# Shaping a nanobody against a Tox-ART-HYD1 domain protein

Our target was a Tox-ART-HYD1 domain-containing protein from the flatworm Macrostomum lignano, possibly just one domain of it. The site lay across several beta strands and a neighboring helix, where charged side chains mingle with hydrophobic ones.

Target sequence: MMSDAGERMLAAQEASQRPDFNGRVYSHASVYAYRSDGSGEPQVYQAVSESRAGPGGVRETRKALKDSRSREERIAVGHHIGGRGHTVERRRNTGTGQQQEDHHYDGIDESEGQQFDREWDRRAARIAFKGGARRRRRPPRRSLSAPSGHHGRQALKVTRLCGIC

Starting nanobody: QVQLVESGGGLVQVGGSLRLSCVVSGSSFSLYSIGWYRQAPGKRREMVADIWFFGFTNYAGSVKGRFTISRDNAKKTSYLQMNNVKPEDTGVYYCRLDDFRSYWGQGTQVTVSS

This is the structural model for those sequences.
């Protein structure tokens, strides 16, 4: 039987995904795992996740992972409105420097991604998701300008699932 | 709202050193990568270095071995240590949150004089 605290957490997570959700949820989880077989370098795994949900089923997730076995560091950001979502995961191999970016879409297809991102930004701003209560003045938009559009990162492919976490 | 504020720019002699700082405010999350970019007059903005949450770093070839990027997650601050600077390092230096919704600072000028 699930504990009373576990039942409440599961119920809160499920409720936060509904379009009529009118509350707020924060969660944080971290894992540090170490294994040694006595003959080689130890296997070290570090993962941190942070999640925030707000009214209207608006959610943001962030994850970071470092895995000595695969020699990878990963960082992922996911935006969701109810069952629709767009998650971007970047991976780098710490030994070779090779980098990959994957996009995963839930409940939408890739062609809808840009429109979804704009919708998420509008909804998140309206509920003061990024920085608390809504403000009357907004910062200048200069920080949103991309340099020439030729930054050094590229989307390598729309994903296999970011759900190994 | 998320804001990035660069500081530490100024005039520096060729072969000298300078340390830039970027402070991130207005975000409750700490899980982001931070990048430094620069733009010389009449040129495209180019990546200089970035650093991920667990400390993985990448550098442009032109600065590798001379510049060091670091971060202090508790202070939400990134540093760019510029050593052995050259005239080609002159430009406006910007920090950027390297998620798929890029946020940029306003920039800080670095001028390398002989």
């Amino acid at each position: 039987m699930m504990s009373d605290a576990g039942e409440r957490m599961l119920a809160a997570q499920e409720a936060s995904q509904r379009p009529d959700f009118n509350g707020r949820v924060y969660s944080h989880a971290s894992v540090y795992a170490y294994r040694s077989d006595g003959s080689g370098e130890p296997q070290v795994y570090q993962a941190v996740s942070e999640s925030r949900a707000g009214p209207g089923g608006v959610r943001e997730t962030r994850k970071a992972l470092k895995d000595s076995r695969s020699r990878e560091e990963r960082i992922a950001v996911g935006h969701h409105i109810g069952g629709r979502g767009h998650t971007v995961e970047r991976r780098r191999n710490t030994g070779t420097g090779q980098q990959q970016e994957d996009h995963h879409y839930d409940g939408i297809d890739e062609s809808e991604g840009q429109q979804f991102d704009r919708e998420w930004d509008r909804r998140a701003a309206r509920i003061a998701f990024k920085g608390g209560a809504r403000r009357r003045r907004r910062p200048p938009r200069r920080s949103l300008s991309a340099p020439s559009g030729h930054h050094g990162r590229q989307a390598l492919k729309v994903t296999r699932l970011c759900g190994i976490c | 709202q998320v804001q990035l504020v660069e500081s530490g720019g100024g005039l520096v002699q060729v072969g000298g050193s300078l340390r830039l700082s970027c402070v991130v405010s207005g975000s409750s999350f700490s899980l982001y990568s931070i990048g430094w970019y620069r733009q010389a007059p009449g040129k495209r903005r180019e990546m200089v270095a970035d650093i991920w949450f667990f400390g993985f770093t990448n550098y442009a070839g032109s600065v590798k071995g001379r510049f060091t990027i670091s971060r202090d997650n508790a202070k939400k601050t990134s540093y760019l240590q510029m050593n052995n600077v050259k005239p080609e390092d002159t430009g406006v230096y910007y920090c950027r949150l390297d998620d798929f919704r890029s946020y940029w600072g306003q920039g800080t000028q670095v001028t390398v004089s002989s």

Every structure and outcome here is a computer prediction, and none was measured. Residues are numbered sequentially along each chain, without an antibody numbering scheme. A script made mutations in the best design so far, which I'll call the incumbent, and each new design was compared with it.

## F100L/R101W

The predicted effect of F100L/R101W on affinity was severely detrimental. In the binder's CDR3, Phe100 had rested against the target's Val77, His79, Val88 and Asp117, while Arg101 formed a salt bridge with target Asp121. With both replaced, no reliable pose emerged, and we couldn't apportion the blame.

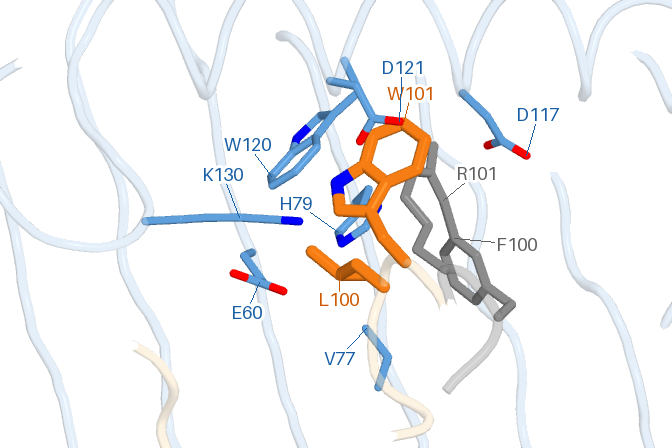
F100L/R101W overlaid on the earlier pose near target Val77, His79 and Asp121, with old side chains gray, new ones orange and target residues blue. These views use one predicted model apiece and draw its polar contacts as dashes; a bond that most other predictions lack is treated as absent in the text.

## R101G

If I had to sum up the prediction for R101G, it'd be much worse. Glycine has no side chain to reach the target's Asp121, and the complex became uncertain. I'd infer that the salt bridge mattered, though glycine may also have loosened the loop.

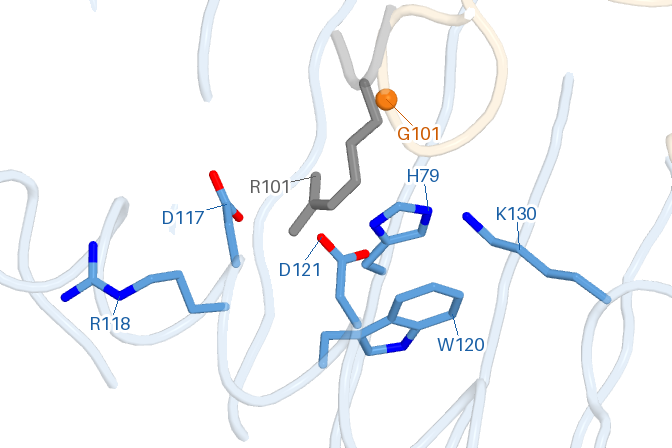
R101G overlaid on the earlier pose near target Asp117 and Asp121.

## F29L

Under F29L, the modelled interface became neither stronger nor weaker, so the incumbent stayed. In CDR1, Phe29 had lain against the target's Glu50, Ser51, Arg52, Glu60 and Arg62. In a shifted pose, leucine kept the charged neighbors and traded Ser51 for target Tyr26. An aromatic ring seemed dispensable here.

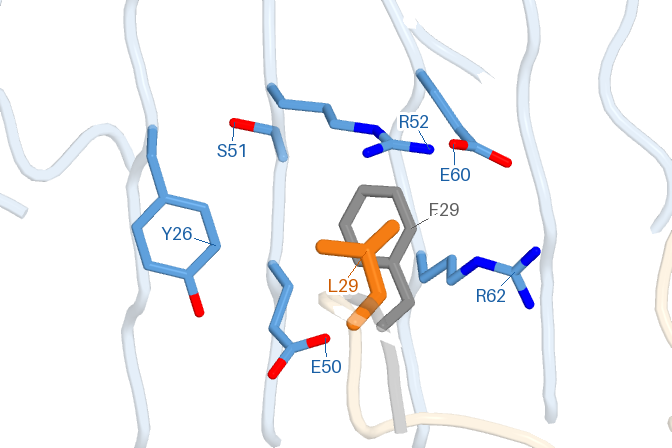
F29L with target Tyr26, Glu50, Arg52, Glu60 and Arg62.

## Y32L/R101Y

According to the prediction, Y32L/R101Y made the binder far worse at holding the target. Tyr32, in CDR1, had only grazed target Ile75, but the second mutation again removed the charge facing target Asp121. That loss could explain the lack of a dependable pose, although leucine's part wasn't isolated.

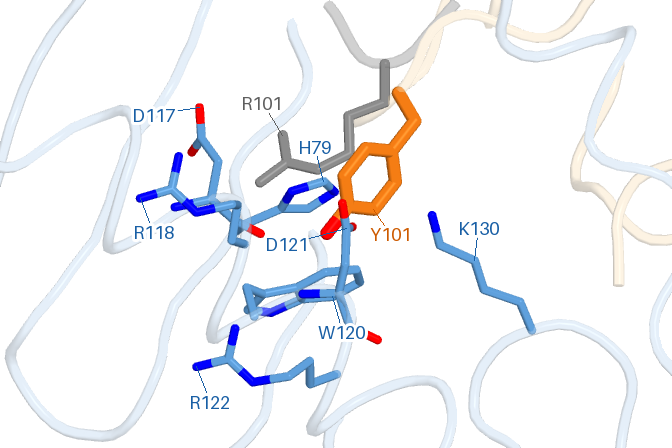
R101Y overlaid on the earlier pose near target Asp117, Trp120 and Asp121.

## F54Q

The computed effect of F54Q on affinity was beneficial, and this design became the incumbent. In CDR2, Phe54 had contacted the target's Gln46, Ala64, Leu65, Lys66 and Glu73, with a backbone hydrogen bond to the last. Glutamine merely brushed target Val48.

The pose shifted, bringing binder Phe56 onto target Lys66, while binder Phe29 left target Glu50 and Arg62, and binder Leu31 left target Lys63. These mostly lost contacts don't explain the gain, though a polar side chain may have suited this fairly polar patch.

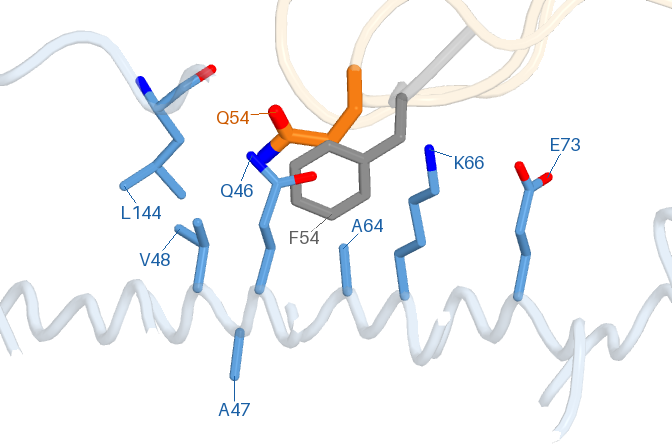
F54Q with target Gln46, Val48, Ala64, Lys66 and Glu73.

## S30I/S33G

Summed up briefly, the forecast for S30I/S33G was far worse. In the incumbent's CDR1, Ser30 had no consistent partner and Ser33 only skimmed target Ile75, so contacts don't explain why the pose became unreliable. Either mutation might have disturbed the loop's shape.

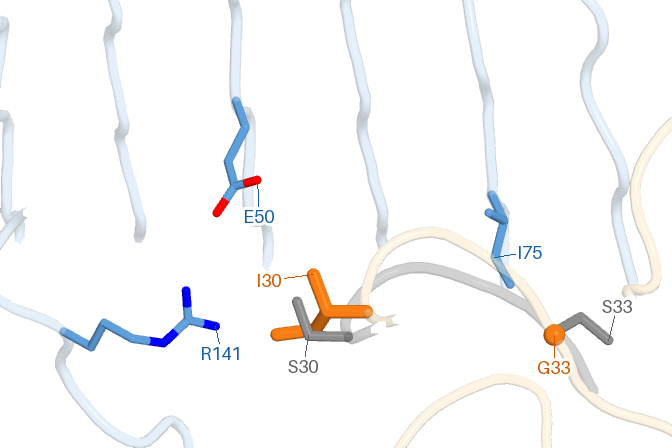
S30I/S33G overlaid on the earlier pose near target Glu50 and Ile75.

## S30P

Under S30P, the interface was predicted to become much weaker. The binder's Ser30 had no stable contact to lose, yet no convincing complex remained. Proline restricts the backbone and removes its amide hydrogen, which CDR1 perhaps couldn't accommodate.

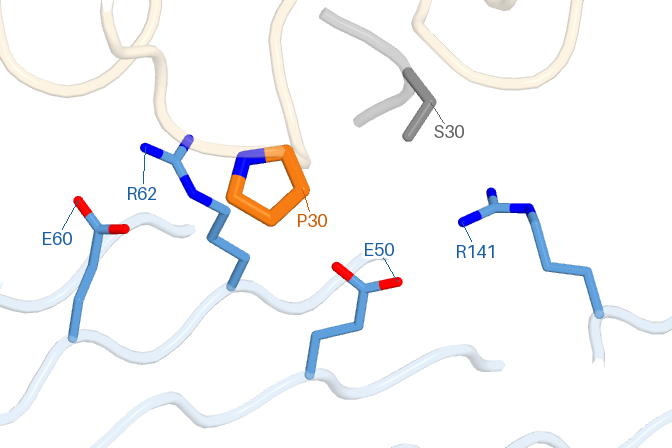
S30P overlaid on the earlier pose near target Glu50, Glu60 and Arg62.

## F56H

F56H left the binder, as modelled, far less able to hold the target. In CDR2, Phe56 had leaned on the target's Lys66 and Glu73, and histidine gave no trustworthy pose. Possibly its polar ring lost that packing while remaining too bulky to find good hydrogen bonds.

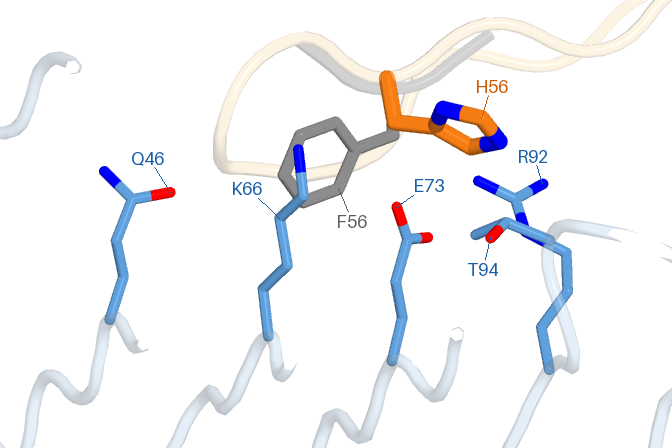
F56H overlaid on the earlier pose near target Lys66, Glu73 and Arg92.

## Y32F

The expected effect of Y32F on affinity was strongly detrimental. The binder's Tyr32 now lay against target Arg62, and removing just its hydroxyl left the pose unresolved. The position may prefer some polarity, but no specific hydrogen bond accounted for the drop.

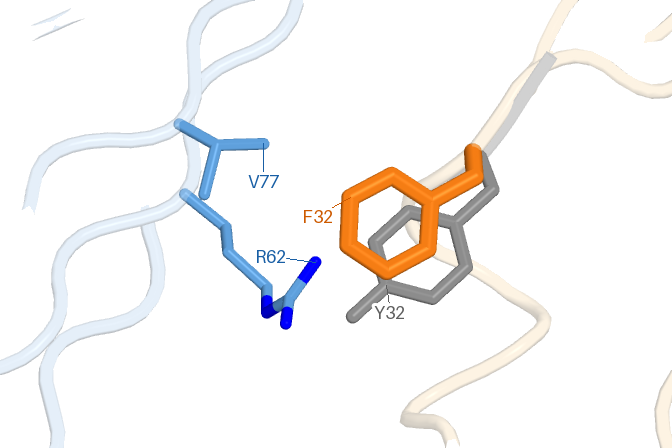
Y32F overlaid on the earlier pose near target Arg62 and Val77.

## F29Q

In a word, the prediction for F29Q was better, and it became the incumbent. Binder Phe29 had by now lost steady contact, whereas glutamine settled against target Arg62. A flexible amide plausibly suited this charged surface more than either hydrophobic side chain had.

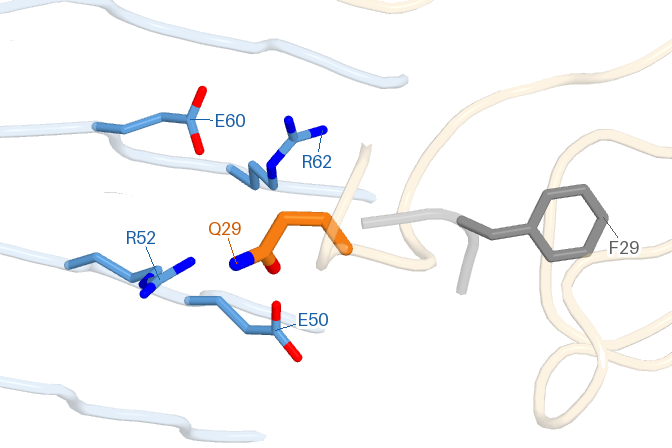
F29Q, with the old binder overlaid on the new pose, near target Glu50, Glu60 and Arg62.

## F100S

Under F100S, the computed interface grew far weaker. The binder's Phe100 had nestled among the target's Val77, His79, His86, Val88 and Asp117, its backbone hydrogen-bonded to target Arg90. Serine yielded no credible pose, presumably because it was too small and polar to cover that patch.

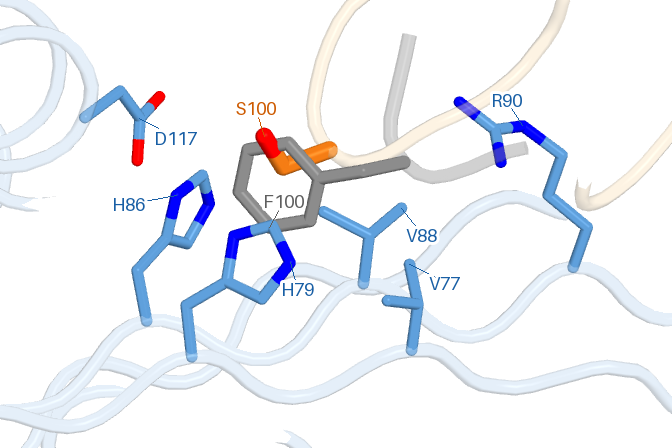
F100S with target Val77, His79, His86, Val88 and Arg90.

## F56S

According to the prediction, F56S made the binder better at holding the target, and it took over as incumbent. Binder Phe56 had been resting on target Gln46 and Lys66. Serine instead hydrogen-bonded to target Glu73 and Arg92, also engaging Arg92 through its backbone, and binder Gln54 gained a hydrogen bond to target Gln46. A small hydroxyl apparently fitted where histidine, in an earlier background, had not.

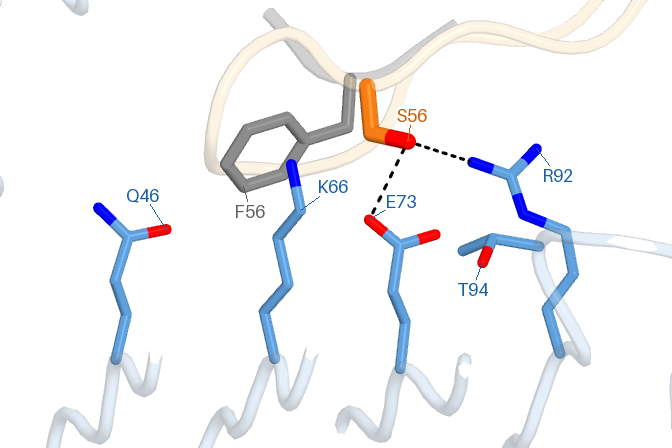
F56S with target Gln46, Lys66, Glu73 and Arg92.

## S30R

Essentially no effect on affinity was expected from S30R, and the incumbent stood. Neither serine nor arginine held a lasting contact, although the pose moved and binder Phe53 met target Lys66. Tolerating arginine but not proline suggested that this position cared mainly about backbone shape.

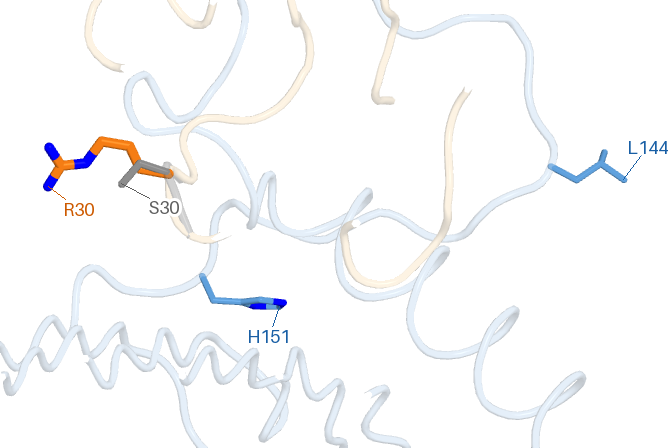
S30R with target Leu144 and His151.

## Y32N/S102P

My one word for the modelled result of Y32N/S102P would be better, making it the incumbent. Binder Tyr32 had been just touching target Ile75, and asparagine lightly touched both Ile75 and Arg62. In CDR3, proline grazed target Arg90, as serine had.

Elsewhere, binder Phe53 gained packing on target Lys66, and binder Arg96 no longer sat close to the like-charged target Arg90. Easing that repulsion may have helped, but neither mutation could be credited alone.

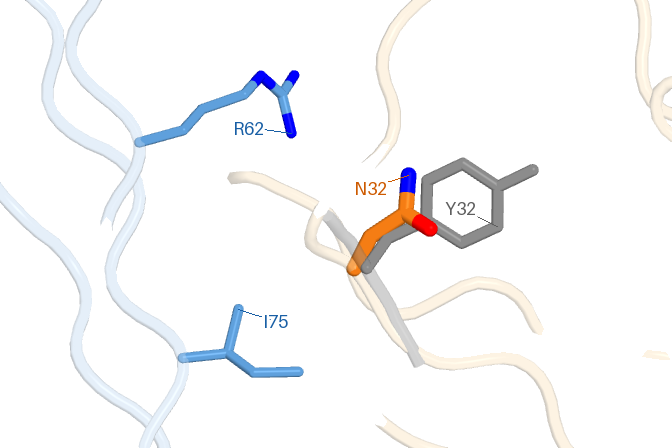
Y32N with target Arg62 and Ile75.

## S33R

Under S33R, the predicted interface became much weaker. Binder Ser33 had sat at the edge of target Ile75, whereas arginine ended up glancing off target Gln13 in a different pose altogether. The long, charged side chain probably didn't fit the original arrangement.

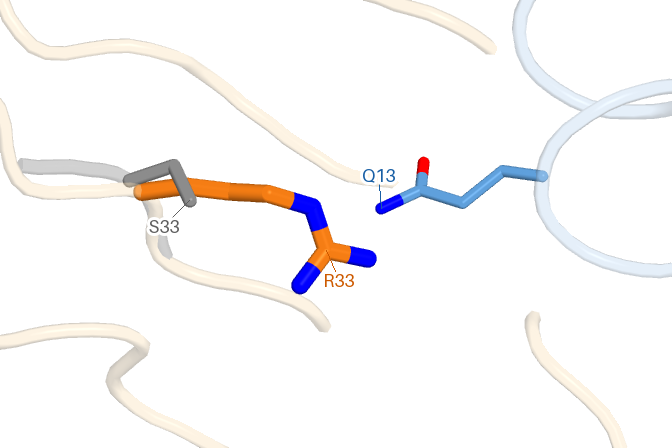
S33R, with the old binder overlaid on the new pose, near target Gln13.

## F100W

The prediction had F100W making the binder worse at holding the target. Tryptophan kept phenylalanine's contacts, added target Gly78 and hydrogen-bonded to the backbone of target His86. Those contacts don't explain the decline, though the larger ring may have strained the fit.

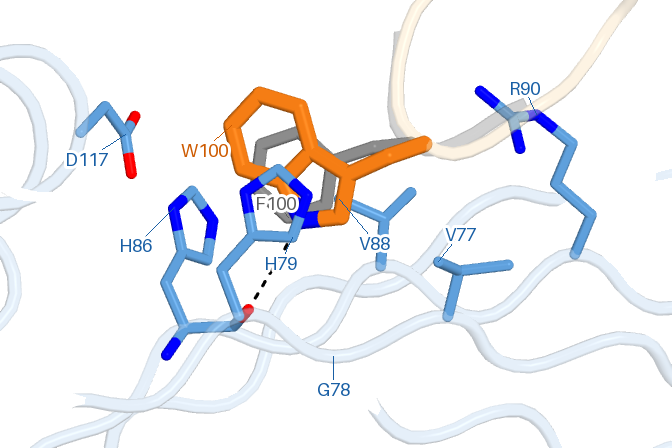
F100W with target Val77, Gly78, His79, His86 and Val88.

## The final design

The best design carried F29Q/Y32N/F54Q/F56S/S102P. It was predicted to bind far better than the start, with a confidently modelled interface.

Final nanobody: QVQLVESGGGLVQVGGSLRLSCVVSGSSQSLNSIGWYRQAPGKRREMVADIWFQGSTNYAGSVKGRFTISRDNAKKTSYLQMNNVKPEDTGVYYCRLDDFRPYWGQGTQVTVSS

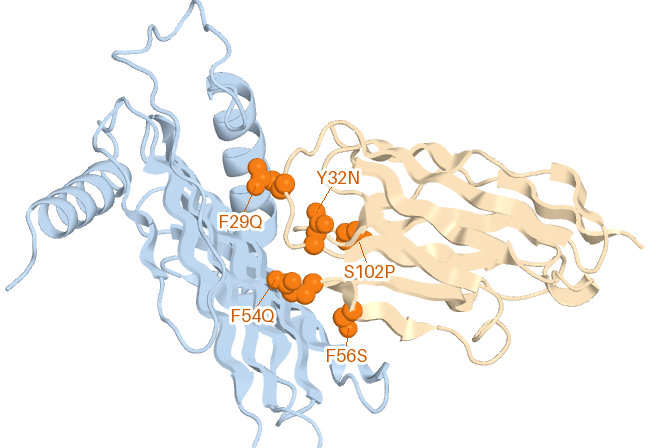
The final complex, with the target pale blue, the binder pale orange and side chains that differ from the start as orange spheres.

## What this target wants

The predictions favored a CDR3 with phenylalanine at 100, over the target's Val77, His79 and Val88, and arginine at 101, paired with target Asp121. The final model also had salt bridges from binder Asp50, Asp98 and Asp99 to target Arg92, Arg90 and Arg62, respectively. Binder Leu31, Trp52 and Phe53 supplied packing across the strands. Those acidic and packing residues were never varied, so their importance was inferred from contacts alone.

Around that core, the predictions favored polar side chains over phenylalanine: binder Gln29 hydrogen-bonding to target Arg62, Gln54 beside target Gln46, and Ser56 bridging target Glu73 and Arg92. Binder Asn32 and Pro102 were supported as a pair.

They disfavored replacing binder Arg101, shrinking or enlarging Phe100, and introducing proline at 30, phenylalanine at 32, arginine at 33 or histidine at 56.